# Reading a Nanobody Interface on a Phosphatase-Domain Protein

Let's begin with the two chains. The target is a tyrosine-specific protein phosphatases domain-containing protein from Oscillospiraceae, and the sequence may be one domain of it.

Target: MNVSVLSRNDVYKIIVNGEFPKNTAVITFFDPPDGHSAGYQPVDYSDVTDDVFYVCIPDIDWDAFENDPEGIKAFFPQAGEAAEFILKVHDEGKDIICQCDYGQSRSAGCAMAILEYFEGNGKKIFEDHRYFPNQLVFGKILSALKQKQKDVAAFSP

Starting nanobody: QVQLQESGGGLVEAGGSLRLSCLGSGLTSGFGEMGWFRQAPGKEREFVASIMRLLGWTNYADSVKGRFTISRDNAKNTVYLQMSSLKPEDTAVYYCAGILSGGREVWGQGTQVTVSS

This is the structural model for those sequences.
Amino acid sequence: MNVSVLSRNDVYKIIVNGEFPKNTAVITFFDPPDGHSAGYQPVDYSDVTDDVFYVCIPDIDWDAFENDPEGIKAFFPQAGEAAEFILKVHDEGKDIICQCDYGQSRSAGCAMAILEYFEGNGKKIFEDHRYFPNQLVFGKILSALKQKQKDVAAFSP
Amino acid sequence: QVQLQESGGGLVEAGGSLRLSCLGSGLTSGFGEMGWFRQAPGKEREFVASIMRLLGWTNYADSVKGRFTISRDNAKNTVYLQMSSLKPEDTAVYYCAGILSGGREVWGQGTQVTVSS
Repeated sequence: MNVSVLSRNDVYKIIVNGEFPKNTAVITFFDPPDGHSAGYQPVDYSDVTDDVFYVCIPDIDWDAFENDPEGIKAFFPQAGEAAEFILKVHDEGKDIICQCDYGQSRSAGCAMAILEYFEGNGKKIFEDHRYFPNQLVFGKILSALKQKQKDVAAFSP
Repeated sequence: QVQLQESGGGLVEAGGSLRLSCLGSGLTSGFGEMGWFRQAPGKEREFVASIMRLLGWTNYADSVKGRFTISRDNAKNTVYLQMSSLKPEDTAVYYCAGILSGGREVWGQGTQVTVSS
């Protein structure tokens, strides 16, 4: 499984140029609307792949949850479903693009979790100075992948 | 108002040791990532070391691997840089940095480290 970290502009360019890679799934992070903006539409992948998982969460981390452990617990409620999608993509022998607006934080945190879980080398993303991986996204995806592994192992005789 | 304050800089002989500290304030939840950078006179600021809150992963510049150790105390919102086998080339102003949501950076004022031969 090849894991890529791409921005909105990177994937838009690849799609428009007819260069979107074959046998490739996408997990995409986009911002929810806020009080002064209706937000923006996520990238449309309908012409290039059927395997897309959409995550609508803001790009916030530990500092946004000052004295708010319930907020941390509630952040990224789709993490379990994202983990199921990632496992299915891996089992089907597909590659995965992790995409967010700038390709630096949420998508890097996701890619870091995938690489750590399957290859034990998520540290490569942390060491790459292009990225500022979102650590809540990283931690929640990684924990969800590990929990799904336990569930599968318990079910398989 | 999130702030970082370095301490522990000073003059030390080559081969000696020094421990830098960086105290974060204005953010009790702490930083997801903290690190050290340095800038020698007339040179660009360069990465020295960083440490991640989750899993405690560390990253080091090649020039300091094996000589410097970064650590953090989350309860004190403090990051440390233990410097050993110091060389004159390590002479610089050392800056602490912290990473906030969206990759936004907070920087300290710096502390001078001078290594005499």

Residues are numbered sequentially along each chain as shown, so the binder's numbers follow no antibody scheme. Structures and outcomes here are both computed; nobody has measured them.

## The surface and the starting contacts

The target offers two kinds of ground. One is a polar, acidic loop running from Asp59 to Asp68, with Trp62 exposed in its midst. The other is a greasier patch built from Met112, Phe126, Phe132 and Phe138, with Gln135 among them.

In the starting design, CDR1 and the CDR3 residue Ser101 work the acidic loop. CDR2 covers the greasy patch, with Trp57 spread over Met112, Phe126 and Phe138. Ile99 in CDR3 reaches Phe132. This design is our first reference.

## Gln135, the greasy patch and the acidic loop

Trial 1 is Gly32Glu plus Gly103Pro. Gly32, in CDR1, gives a backbone hydrogen bond to the target's Gln135; Gly103, in CDR3, only grazes Phe132. What we are modeling is a pair of substitutions that appears to impair binding severely, so the reference stays. The model offers no trustworthy pose, so contacts can't explain the drop. One suspicion is that Glu32 brings negative charge close to Asp61 and Asp63, but the pair is not separated.

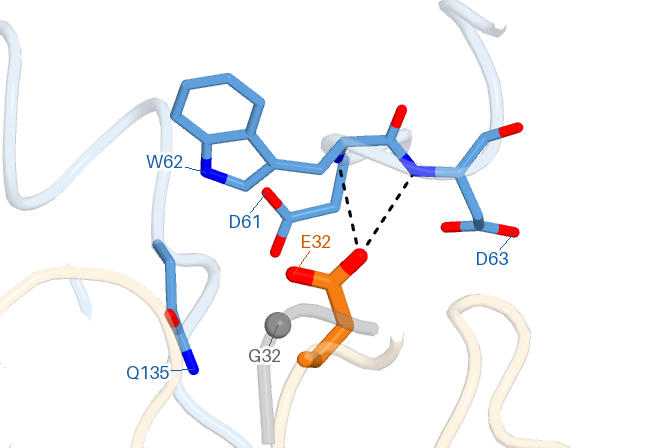
Gly32Glu with the target's Asp61, Trp62, Asp63 and Gln135; the old side chain is gray, the new one orange and the target's residues blue. Each close-up shows one of several predicted models, with close polar atoms joined by dashes; a bond that most other predictions lack is treated as absent in the text.

Trial 2 is Thr28Arg plus Leu54Thr plus Trp57Val. Thr28 hydrogen-bonds Glu66 through both backbone and side chain. Leu54 packs on Trp62, Gln135 and Phe138, and its backbone bonds Gln135. Trp57 covers the greasy patch out to Lys123. Swapping in all three should leave a far weaker binder, and the reference holds. Again there is no reliable pose. The likely cost is greasy surface, since two large side chains shrink at once, though no single change can be blamed.

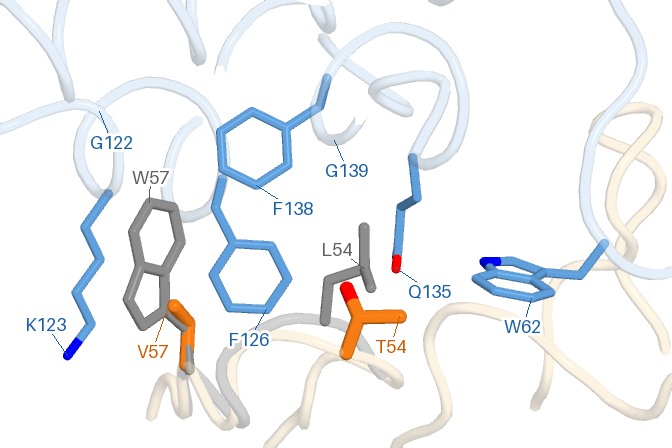
Trp57Val and Leu54Thr, laid onto the earlier design's pose, with the target's Trp62, Gly122, Lys123, Phe126, Gln135, Phe138 and Gly139.

Trial 3 is Ser29Arg, alone. Ser29, in CDR1, hydrogen-bonds the backbone of Trp62 and bonds Glu66 through its own backbone and side chain. The Ser29Arg variant binds the target worse, probably, and is set aside. Arg29 now rests on Ile72, and the serine's hydrogen bonds are gone. A charged side chain on a greasy isoleucine looks like poor payment for them, even with Leu27 newly touching Glu66.

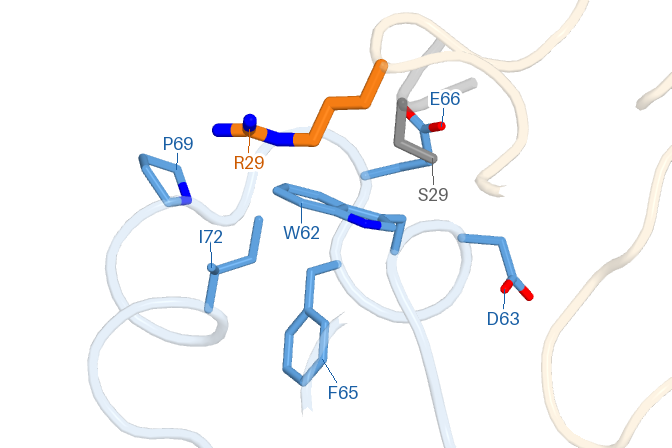
Ser29Arg with the target's Trp62, Asp63, Phe65, Glu66, Pro69 and Ile72.

## Phe132 and the loop from Asp61 to Asn67

Trial 4 is Ile99Thr. Ile99, in CDR3, packs on the target's Phe132. By the model's reckoning, this variant is a weaker binder than the reference, which remains. Thr99 keeps no steady contact with the target. The simplest inference is that a smaller, more polar side chain gives up greasy contact with the phenylalanine.

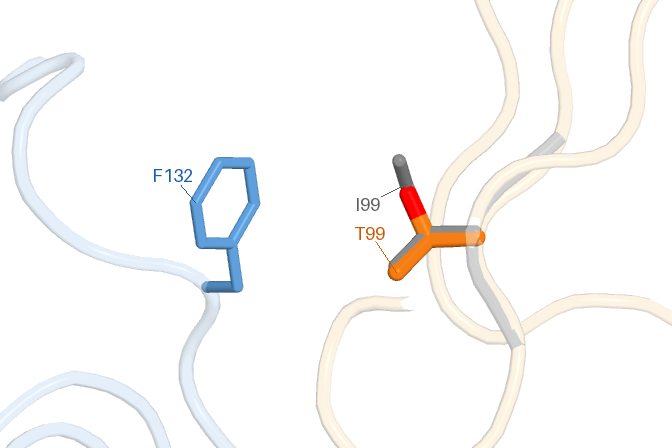
Ile99Thr with the target's Phe132.

Trial 5 is Gly30Arg plus Ser50Thr. Neither residue does much in the reference: Gly30, in CDR1, sits lightly by Trp62 and Asp63, and Ser50, in CDR2, by Phe126. Entry for this pair. Verdict: a severely impaired binder, as predicted, and not adopted. With no dependable pose, the contacts leave the result unexplained. Added bulk at either site may be unwelcome, but that is a guess.

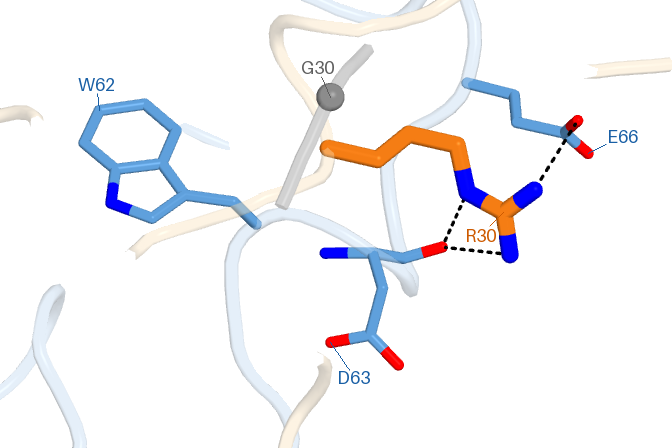
Gly30Arg with the target's Trp62, Asp63 and Glu66.

Trial 6 is Thr28Tyr, which tests position 28 by itself. Thr28 still holds its two hydrogen bonds to Glu66. What is modeled here appears to impair binding, and the reference is unchanged. Tyr28 packs on Glu66 and Asn67 but makes neither bond, and neighboring Ser29 loses its own contacts with Glu66 while gaining Trp62. The ring's added surface apparently doesn't repay the lost polar contacts.

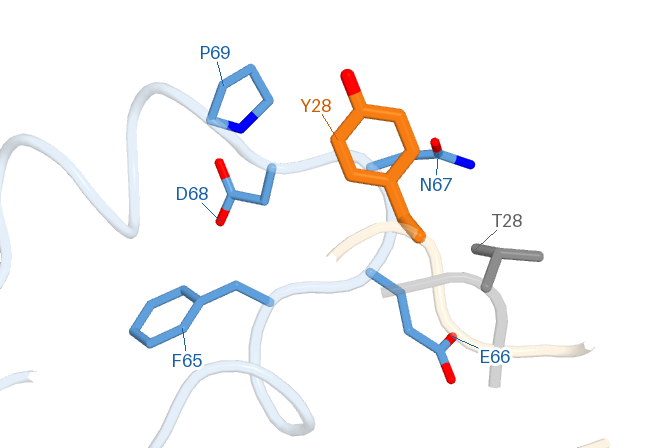
Thr28Tyr with the target's Phe65, Glu66, Asn67, Asp68 and Pro69.

Trial 7 is Ser101Ala, a change of one small side chain for another. Ser101, in CDR3, packs on Ile60, hydrogen-bonds the backbone of Asp61, and bonds Asp63 through both backbone and side chain. Swapping in alanine is expected to leave a much weaker binder, so serine stays. No credible pose emerges. Still, alanine has no hydroxyl, so the side chain's hydrogen bonds cannot form, and that is the likeliest reason.

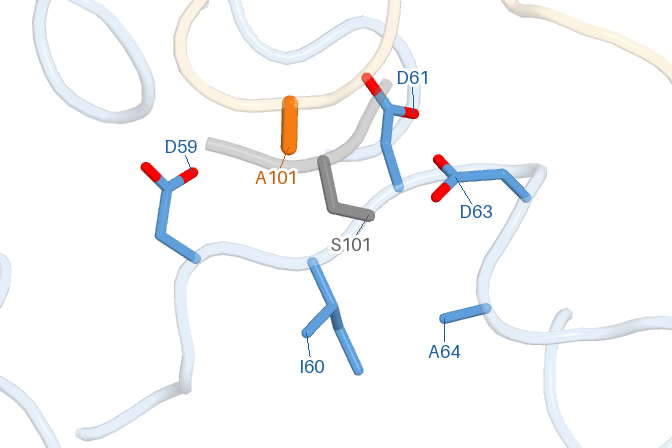
Ser101Ala with the target's Asp59, Ile60, Asp61, Asp63 and Ala64.

## The CDR1 turn, Trp62 and Lys123

Trial 8 is Gly32Ser, back at the glycine whose backbone bonds Gln135. The Gly32Ser variant binds the target better, probably, and it becomes the reference. Ser32 keeps the backbone bond, packs on Gln135 and adds a hydrogen bond to Asp61. A small, uncharged polar group seems to suit this spot beside an acid.

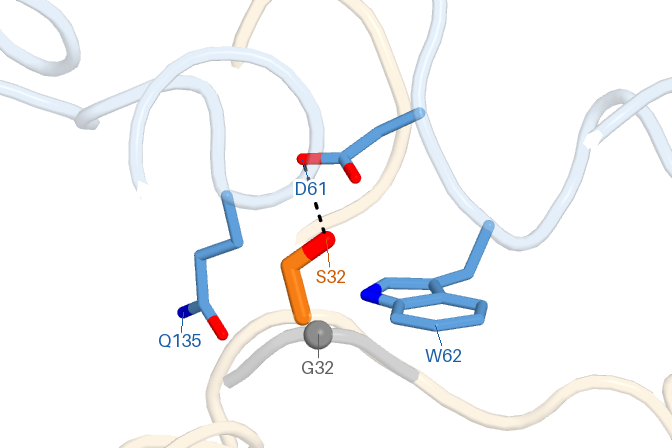
Gly32Ser with the target's Asp61, Trp62 and Gln135.

Trial 9 is Arg53Ser plus Thr58Phe, both in CDR2. Arg53 packs on Trp62 and its backbone bonds Gln135; the backbone of Thr58 bonds Lys123. By the model's reckoning, this variant is a far weaker binder than the reference, which keeps both residues. The pose can't be trusted. Serine is too short to cover Trp62 as arginine does, which may matter, but the phenylalanine could equally be at fault.

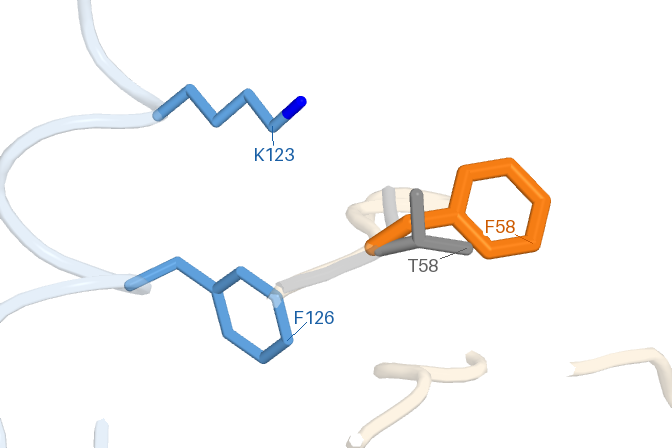
Thr58Phe, laid onto the earlier design's pose, with the target's Lys123 and Phe126.

Trial 10 is Leu27Phe plus Ser29Thr plus Gly30Asp, all in CDR1. Leu27 packs on Asp63; Ser29 bonds the backbone of Trp62 and, through its own backbone, Glu66; Gly30 is a light neighbor of Trp62 and Asp63. Entry for this triple. Verdict: heavily impaired, by prediction, and left out. Asp30 does pack on Trp62, but Phe27 hardly reaches Glu66 and Thr29 holds nothing steadily. Bonds from Thr28, Ser32 and Arg53 vanish too. Another negative charge facing an acidic loop may contribute, though the three are not separated.

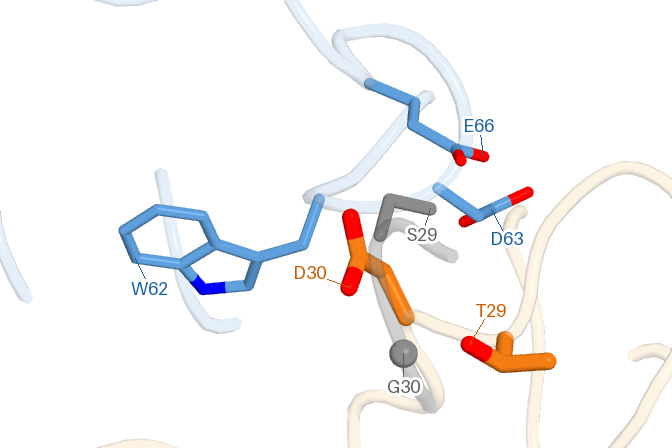
Ser29Thr and Gly30Asp, the old binder laid onto the new pose, with the target's Trp62, Asp63 and Glu66.

Trial 11 is Ser29Tyr plus Ile51Val plus Leu55Glu. Ser29 has the bonds just described, Ile51 barely meets Phe126, and Leu55 packs on Phe138. What is modeled here appears to enhance binding, and all three substitutions are carried forward. Tyr29 packs on Trp62, Phe65, Asn67 and Ile72 and hydrogen-bonds the backbone of Asp68. Thr28 shifts, trading its backbone bond to Glu66 for a side-chain bond to the backbone of Asn67. Val51 and Glu55 keep their predecessors' contacts. The broad aromatic ring is the plausible source of the gain, though it is never tested alone.

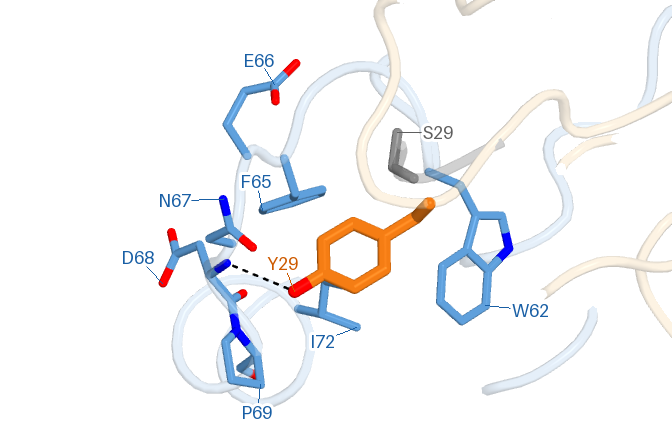
Ser29Tyr with the target's Trp62, Phe65, Glu66, Asn67, Asp68, Pro69 and Ile72.

## Phe126, Phe132 and Gln135

Trial 12 is Ile99Leu plus Gly103Thr plus Glu105Gln, all in CDR3. In the current reference, Ile99 and Gly103 only skim Phe132, and Glu105 has no steady contact. Swapping in these three should leave an equally good binder, so the reference is kept. Leu99 and Thr103 do pack on Phe132, but Ser32 loses its bond to Asp61. Gains and losses may simply cancel.

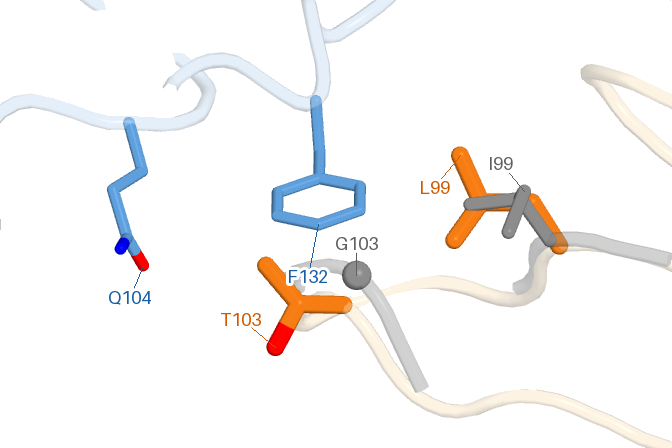
Gly103Thr and Ile99Leu with the target's Gln104 and Phe132.

Trial 13 is Glu33Thr plus Gly103Thr. Glu33, in CDR1, packs on Phe126, and Gly103 is still at the fringe of Phe132. This variant binds the target better, probably, and both threonines enter the reference. Thr33 stays on Phe126 and adds a hydrogen bond to Gln135; Thr103 packs on Phe132. Asn59 also gains a bond to the backbone of Glu127. Losing a charge beside a greasy ring while gaining a polar contact is a sensible reading, but the two changes share the credit.

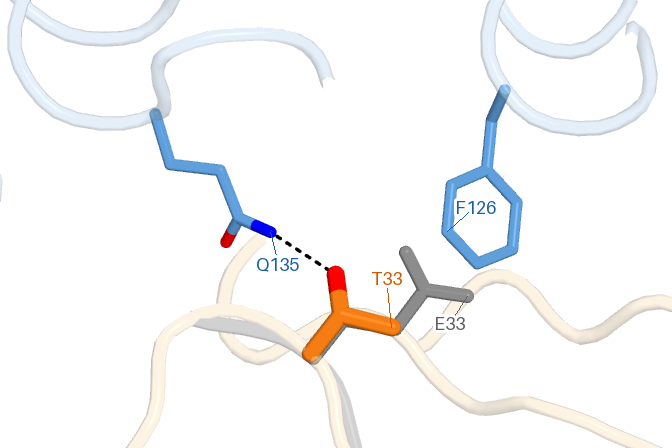
Glu33Thr with the target's Phe126 and Gln135.

Trial 14 is Thr33Val plus Leu54Arg. Thr33 has the contacts just gained; Leu54 packs on Gln135 and Phe138 and gives Gln135 a backbone bond. By the model's reckoning, this variant is a far weaker binder than the reference, which stands. Val33 keeps Phe126 but not the bond to Gln135. Arg54 packs on Phe138 and Gly139 and bonds Ser143, while the backbone bonds to Gln135 from positions 32, 53 and 54 all disappear. Losing that cluster around Gln135 probably outweighs the one new bond.

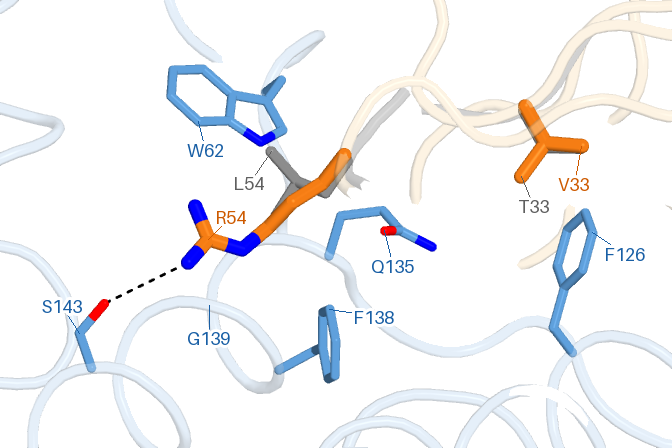
Leu54Arg and Thr33Val with the target's Trp62, Phe126, Gln135, Phe138, Gly139 and Ser143.

Trial 15 is Leu54Trp plus Thr103Val, with Leu54 as before and Thr103 packed on Phe132. Entry for this pair. Verdict: a much impaired binder, on the model's estimate, and not kept. Yet Trp54 packs on Trp62, Phe138 and Gly139 and retains the backbone bond to Gln135, and Val103 stays on Phe132. Only Asn59's bond to Glu127 is lost. The contacts don't account for so large a drop.

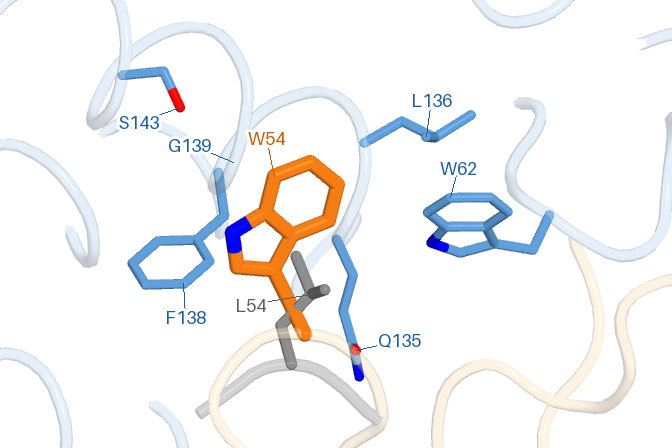
Leu54Trp with the target's Trp62, Gln135, Leu136, Phe138, Gly139 and Ser143.

Trial 16 is Glu105Gln alone. Glu105, in CDR3, lies at the margin of Phe132. What is modeled here appears to leave binding about unchanged, and glutamate stays. Gln105 sits just as lightly, so removing the charge has little to act on. Asn59's bond to Glu127 goes missing here too, without a visible penalty.

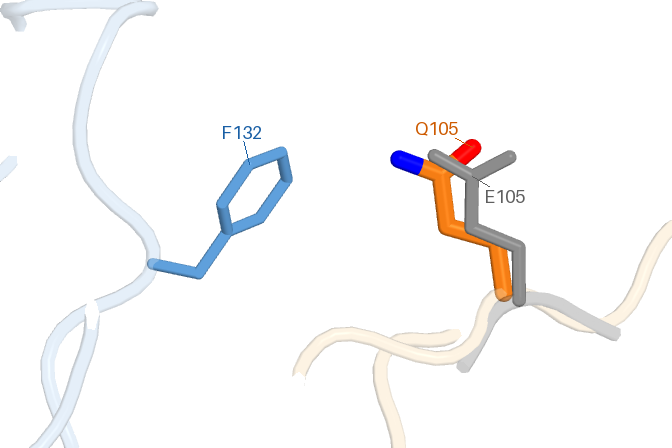
Glu105Gln with the target's Phe132.

## The acidic loop and Trp62 again

Trial 17 is Thr28Val plus Ser101Tyr. Thr28 packs on Glu66 and Asn67 and bonds the backbone of Asn67; Ser101 keeps its full set of bonds to Asp61 and Asp63. Swapping in the pair should leave a weaker binder, and the reference is retained. Val28 packs as before without the hydrogen bond. Tyr101 spreads over Ile60, Asp61, Asp63 and Ala64, yet only its backbone bond to Asp63 survives. Lost polar contacts again look costlier than the packing gained.

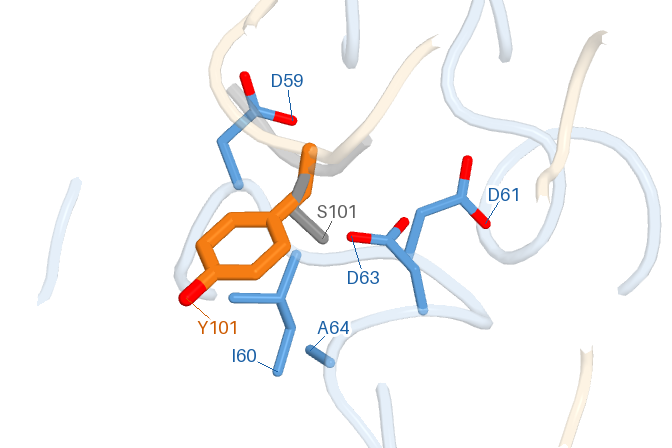
Ser101Tyr with the target's Asp59, Ile60, Asp61, Asp63 and Ala64.

Trial 18 is Arg53Val, which takes position 53 alone. Arg53 packs on Trp62, and its backbone bonds Gln135. The Arg53Val variant binds the target far worse, probably, so arginine stays. Val53 holds no steady contact, and Tyr29 loses Asn67 and its bond to Asp68, while Leu54 loses its bond to Gln135. The shorter side chain probably can't cover Trp62, and its neighbors' contacts weaken with it.

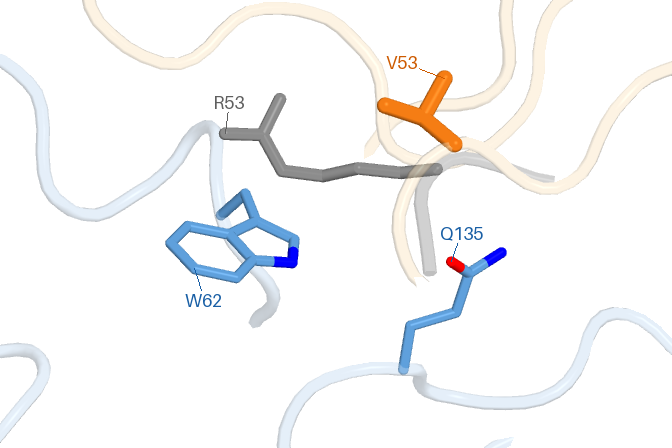
Arg53Val with the target's Trp62 and Gln135.

## The whole interface

The best design overall is the reference set in trial 13. It carries Ser29Tyr, Gly32Ser, Glu33Thr, Ile51Val, Leu55Glu and Gly103Thr, and is predicted to bind far better than the starting nanobody.

Final nanobody: QVQLQESGGGLVEAGGSLRLSCLGSGLTYGFSTMGWFRQAPGKEREFVASVMRLEGWTNYADSVKGRFTISRDNAKNTVYLQMSSLKPEDTAVYYCAGILSGTREVWGQGTQVTVSS

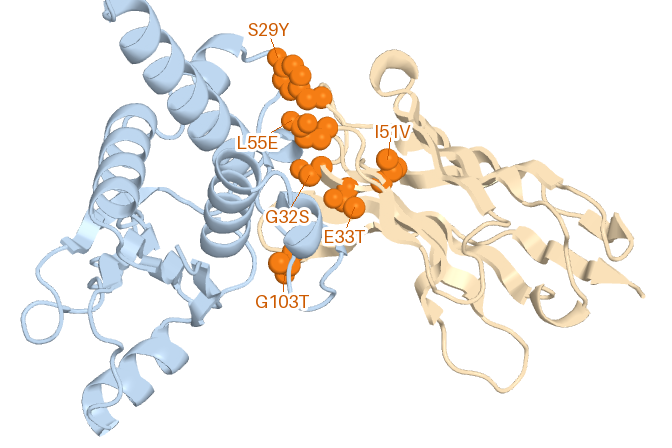
The whole final complex, target pale blue and binder pale orange, with the side chains that differ from the start as orange spheres.

## What this target wants from a binder

On the acidic loop, the predictions favor small hydroxyl side chains that can hydrogen-bond. Ser101 is the clearest case, since alanine alone costs a great deal. Ser32 helps on its own, and Thr28 is preferred to tyrosine. Position 29 seems to want a broad aromatic that can also hydrogen-bond; tyrosine arrives in a winning group, while arginine alone does worse.

Trp62 needs the long side chain of Arg53, as valine alone shows. Phe132 wants a greasy residue at 99: threonine is worse, while leucine is tolerated in company. Threonine at 33 and 103 looks favorable, but the two were only adopted together.

Over the greasy patch, Leu54 and Trp57 are best left alone. Every replacement tried there sits in a failing combination, so that advice is cautious. The same goes for Gly30, where both charged replacements came in losing groups. Position 105 hardly matters.

Above all, the predictions warn against trading hydrogen bonds on the acidic loop for mere bulk. Extra surface seems to pay only when, as with Tyr29, it brings broad packing and a polar contact together.